Engineer: The target is large ribosomal subunit protein uL29 from Armatimonadota: MADKKTRTRLNELHGMGDADLDAAAAAARKAIYQFHKDRLSKPQENVKVVKNSRKEIARVLTIRRQRQIAAQETQS

The starting nanobody, numbered sequentially along its chain, is: QVQLQESGGGLVQAGGSLRLSCAASERISSGAIMGWFRQAPGREREFLAQITLKRGRAYYAESVKDRTTISRDNAKNTVYLEMNNLNADDTGIYFCAAVEIPPGSPYWSWKYWGQGTQVTVSS

A model of the two together, with the target as the first chain:
Amino acid sequence: MADKKTRTRLNELHGMGDADLDAAAAAARKAIYQFHKDRLSKPQENVKVVKNSRKEIARVLTIRRQRQIAAQETQS
Amino acid sequence: QVQLQESGGGLVQAGGSLRLSCAASERISSGAIMGWFRQAPGREREFLAQITLKRGRAYYAESVKDRTTISRDNAKNTVYLEMNNLNADDTGIYFCAAVEIPPGSPYWSWKYWGQGTQVTVSS
């Protein structure tokens, strides 16, 4: 079962439009890229960033997939 | 130009049920999706449920899916939300929302929102 912070973030994402969901995923991908680029200069503090960013991407993809399925049902 | 009007709110005892209605001012295309949200004071808006108008397929937030039902009546341009076993955490303003999905560009953004209906659960 997801913890409080995960449930809260998921509720926020469900209320967002697809443009805002895409922006959240892009920001998470950028954070991962910055972590790898900067790791020699900031070794310790960024480990949580990668894990949290991966969770964010997964949440967005799950919601986008559910929305795509629902939208396809409106198109047939 | 579509206007959504919620009704059915009010005071409910803990353990009781609510049944809300959301009437649209005109026929929304069968390619539309309607949903329900709620908001308690000082908290962010919480998704509850959505339904496709064409096929009546529902999707629910995990936190409420075991006691919640969304349904629609396309002849009346109306969707309904039933929620059972209410508790104090269910107090808030309940909002209806709608989105129309254009062919070939499924850009999902909740476009139409009702003014909301207050539900207050007493202990």

Analyst: All structures and outcomes here are computed predictions, not measurements.

Engineer: Trial 1 is G31→P/W108→N. Binder G31 grazes target T74, while W108 in CDR3 lies against target R67 and A70 and hydrogen-bonds to D18 through its backbone. What happens?

Analyst: The pair is predicted to weaken binding. No reliable pose emerges, so neither replacement can be singled out.

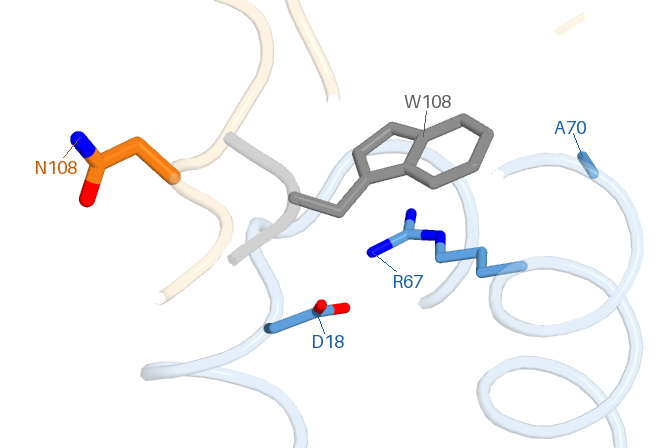
W108→N overlaid on the earlier pose near target D18, R67 and A70, with the old side chain gray, the new orange and target residues blue. Throughout, dashed lines are the polar contacts of just the one model drawn; the text goes by what most predictions agree on, which may be fewer bonds.

Engineer: Trial 2 is K54→D/R57→L/P102→M. Binder K54 touches target T74 and S76, R57 salt-bridges target E73, and P102 brushes target Q75.

Analyst: The calculation strongly disfavors it. The new contacts are uncertain, but removing two positive charges and adding a negative one near target E73 may contribute.

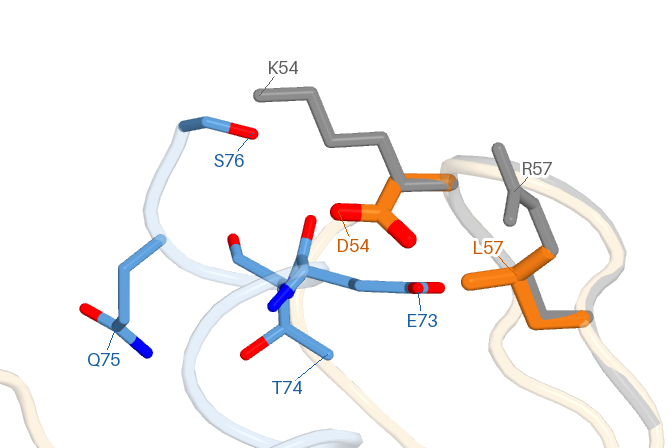
K54→D/R57→L overlaid on the earlier pose, with target E73, T74, Q75 and S76.

Engineer: What about trial 3, Y107→N? This CDR3 tyrosine rests on target A19.

Analyst: It is predicted to diminish binding. The variant cannot be placed reliably, though a small amide probably covers that surface less well than an aromatic ring.

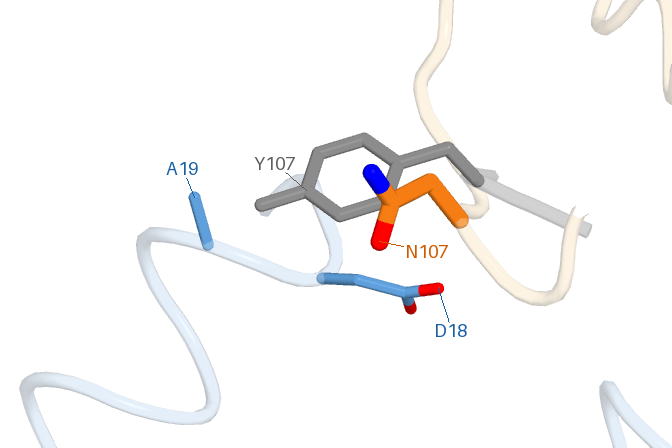
Y107→N beside target D18 and A19.

Engineer: Trial 4 is I33→K/K54→Q/S109→L. Binder I33 sits against target A70 and T74, K54 meets target T74 and S76, and S109 skims target G17.

Analyst: These are predicted to destabilize the complex greatly, leaving its geometry uncertain. Putting lysine's charge against a largely nonpolar patch is one possible cost.

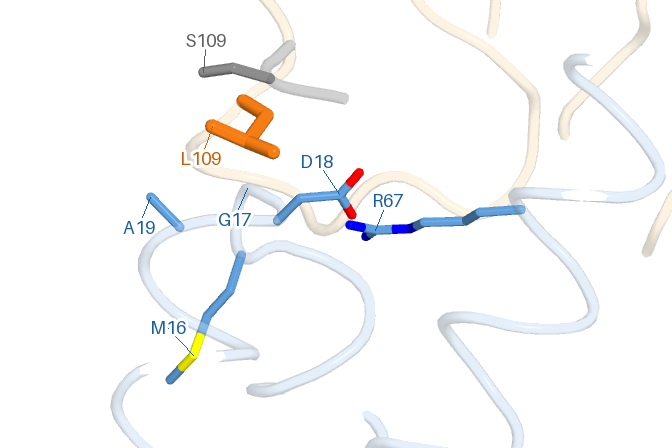
S109→L overlaid on the earlier pose, with target M16, G17, D18, A19 and R67.

Engineer: Trial 5 is I33→V/Q50→T/W108→Q. All three original residues touch target A70, Q50 only lightly. I33 also meets target T74, and W108 target D18 and R67.

Analyst: This set is heavily disfavored by the calculation. There is no dependable pose, but shrinking three side chains around one helix could leave gaps.

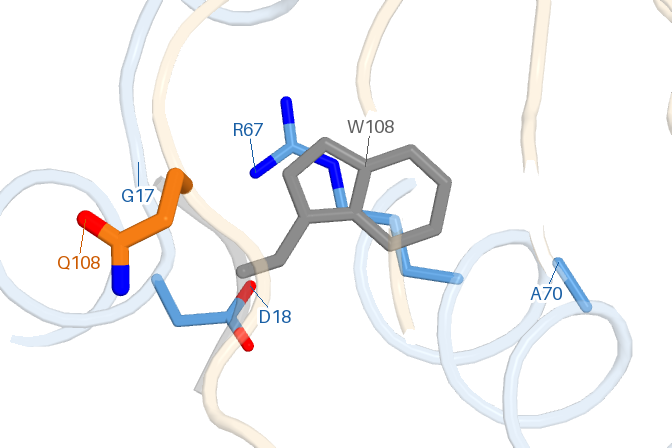
W108→Q with target G17, D18, R67 and A70.

Engineer: Trial 6 is I33→A/I101→A/P103→K. Binder I33 covers target A70 and T74, I101 contacts target A71 and Q75, and P103 grazes that same glutamine.

Analyst: The combination is predicted to weaken binding. Its placement is unresolved, though two alanines plausibly give up much of the isoleucines' nonpolar contact.

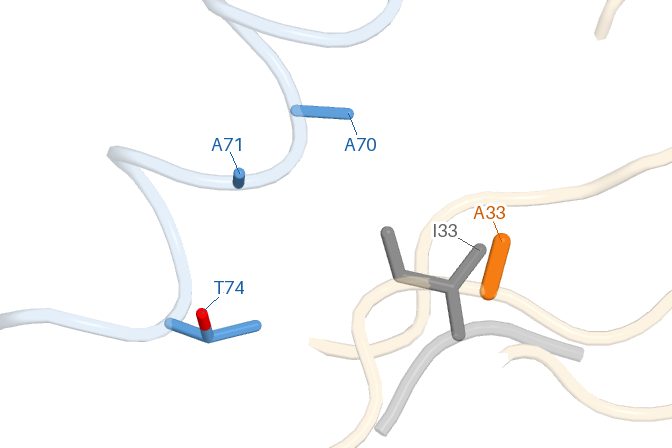
I33→A facing target A70, A71 and T74.

Engineer: How does trial 7, I33→V/W110→T, fare? Binder I33 meets target A70 and T74, and W110 lies over target G15.

Analyst: It is predicted to diminish binding sharply, with no trustworthy pose. Glycine lets a flat ring approach the backbone, and threonine may not fill that space, but the valine could also matter.

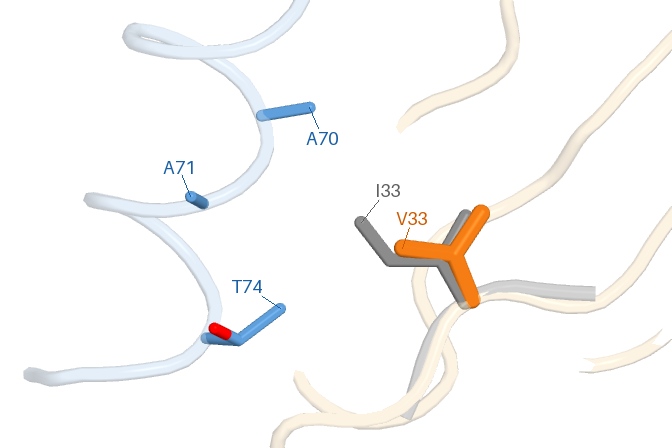
I33→V overlaid on the earlier pose, with target A70, A71 and T74.

Engineer: Trial 8 is T52→S/Y59→V/Y107→E. Binder T52 touches target A70, Y59 target H14 and Q66, and Y107 target A19.

Analyst: The calculation disfavors it and leaves the arrangement unclear. Losing two rings might hurt, as might placing glutamate near target D18.

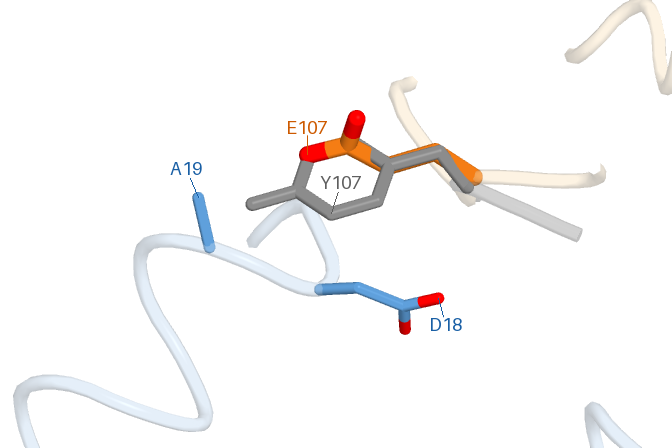
Y107→E near target D18 and A19.

Engineer: Trial 9 is G31→L alone, at the CDR1 glycine that brushes target T74.

Analyst: Leucine is predicted to destabilize the complex, so the starting design remains the running best. Without a reliable pose, the contacts offer no explanation. The loop may need glycine's flexibility or small size.

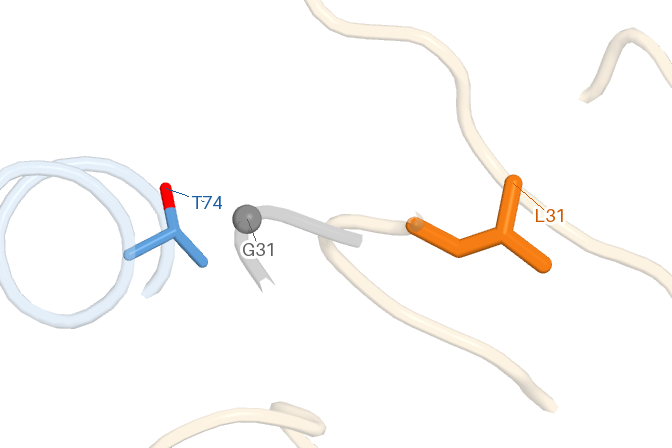
G31→L overlaid on the earlier pose beside target T74.

Engineer: Trial 10 is R57→K/Y59→R/P106→Y. Binder R57 salt-bridges target E73, Y59 lies against target H14 and Q66, and P106 skims target D18 and A71.

Analyst: Together they are predicted to strengthen binding, and all three enter the running best. Y106 spreads across target Q68, A71, Q72 and Q75, and the backbones of binder P102 and G104 gain hydrogen bonds to Q75. K57 touches target E73 without the salt bridge, and R59 meets target Q66. The new ring may outweigh the losses, which include W108's contact with target A70, but its effect is not isolated.

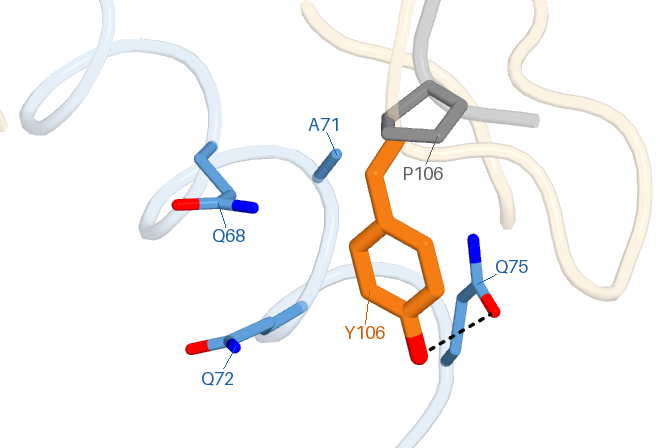
P106→Y with target Q68, A71, Q72 and Q75.

Engineer: Trial 11 is A32→P/S105→N. Binder A32 lightly touches target T74, and the S105 backbone hydrogen-bonds to target Q75.

Analyst: Against the new running best, the pair is disfavored by the calculation. Its pose is uncertain, and either replacement might disturb its loop's shape.

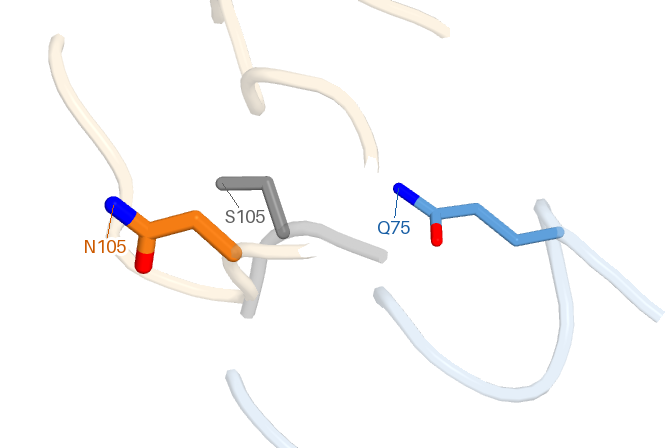
S105→N beside target Q75.

Engineer: Trial 12 is K54→G/G104→H/W108→E. Binder K54 hydrogen-bonds to target S76, G104 to target Q75, and W108 to target D18 and R67, also resting on that arginine.

Analyst: This is predicted to weaken binding greatly. No clear pose results, but trading a broad ring for a negative charge near target D18 is a plausible contributor.

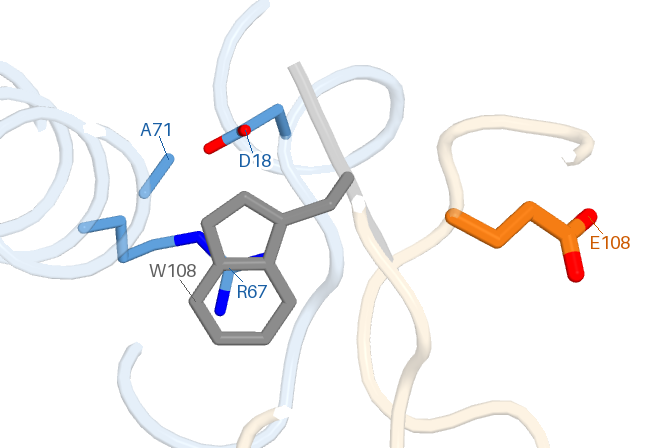
W108→E overlaid on the earlier pose, with target D18, R67 and A71.

Engineer: And trial 13, I33→L? The isoleucine still sits against target A70 and T74.

Analyst: Leucine is predicted to boost binding and joins the running best. It keeps only the T74 contact. Elsewhere, binder R59 gains a salt bridge to target E73, F47 reaches target N11, and S109 hydrogen-bonds to the target's D18 backbone, while some bonds to target Q75 disappear. Moving the side chain's branch point may let the whole nanobody settle differently.

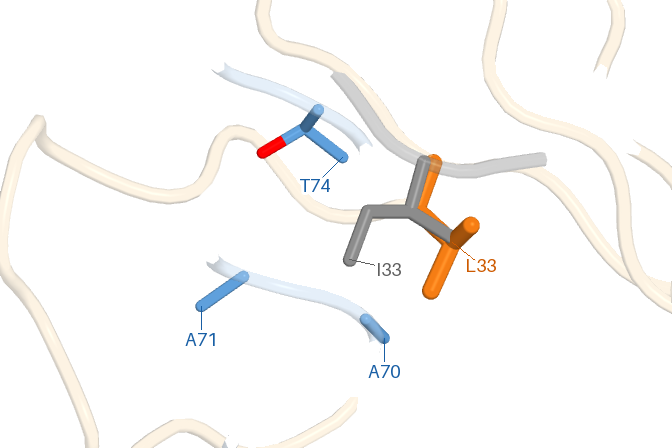
I33→L facing target A70, A71 and T74.

Engineer: Trial 14 is W108→N by itself. The tryptophan now leans on target R67 and hydrogen-bonds to it.

Analyst: The calculation strongly disfavors it. N108 touches target D18 and makes backbone hydrogen bonds to D18 and R67, but no longer lies against the arginine. Binder S109 also loses its bond to target D18. Although binder Y106 and Y107 now reach R67, they apparently cannot substitute for tryptophan's ring and its hydrogen bond to the target backbone.

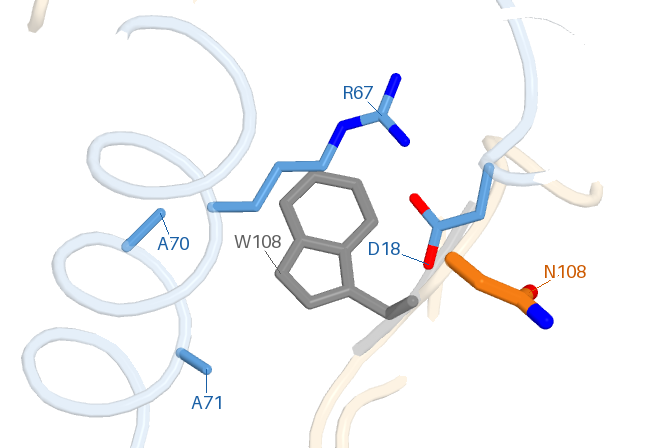
W108→N with target D18, R67, A70 and A71.

Engineer: Trial 15 is P102→F/Y106→N/Y107→G. Binder P102 grazes target Q75, Y106 rests on target Q68, and Y107 contacts target D18 and R64, hydrogen-bonding to the latter.

Analyst: These are predicted to destabilize the complex severely. The binder's position is unresolved, but removing adjacent tyrosines probably strips away much of CDR3's contact surface.

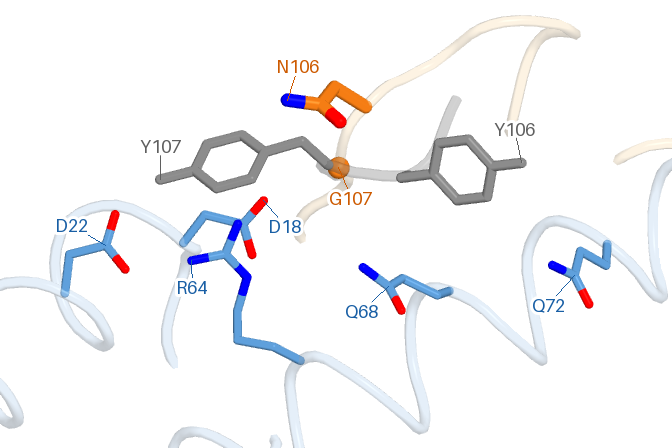
Y106→N/Y107→G with target D18, D22, R64, Q68 and Q72.

Engineer: Trial 16 is A32→V/I101→P. Binder A32 skims target T74, while I101 touches target A71 and hydrogen-bonds through its backbone to Q75.

Analyst: The pair is predicted to strengthen binding greatly, and both are carried forward. V32 still only brushes target T74. P101 loses the Q75 bond but sits against target A71 and T74, while Y106 reaches target R64 and W108 regains a backbone bond to target D18. Proline may hold CDR3 in a suitable shape, though valine's share cannot be separated.

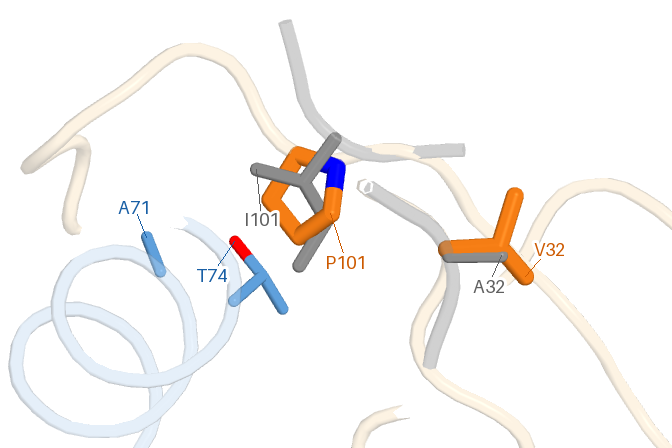
A32→V/I101→P near target A71 and T74.

Engineer: Which design is best overall?

Analyst: The one from trial 16, carrying A32→V/I33→L/R57→K/Y59→R/I101→P/P106→Y. The calculation strongly favors it over the start, and its interface is predicted with confidence. Its sequence is: QVQLQESGGGLVQAGGSLRLSCAASERISSGVLMGWFRQAPGREREFLAQITLKRGKARYAESVKDRTTISRDNAKNTVYLEMNNLNADDTGIYFCAAVEPPPGSYYWSWKYWGQGTQVTVSS

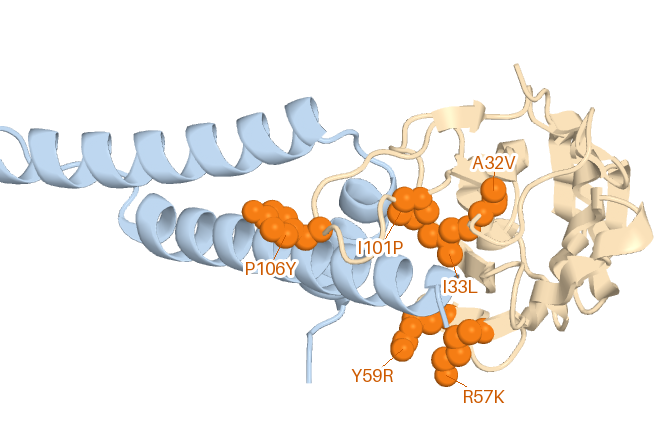
The whole final complex, with the target pale blue, the binder pale orange and side chains that differ from the start as orange spheres.

Engineer: What does this target want from a binder?

Analyst: The predictions favor an aromatic CDR3, with W108 against target R67, Y107 by target D18, D22 and R64, Y106 along target R64 and Q68, and W110 over target G15. Single replacements support W108 and Y107 most directly. Framework F37 and F47 add cover around target N11, H14 and G15, though neither is varied.

Near target A71 and T74, they favor nonpolar side chains: leucine at binder position 33, and proline at 101 together with valine at 32. Target E73 is met by the binder's positive K57 and R59, which are supported only jointly with Y106.

They argue against shrinking the CDR3 rings to small polar residues or replacing binder G31 with something bulky. Less certainly, since these come in combinations, they also disfavor a smaller or charged residue at binder position 33 and acidic side chains near target D18 or E73.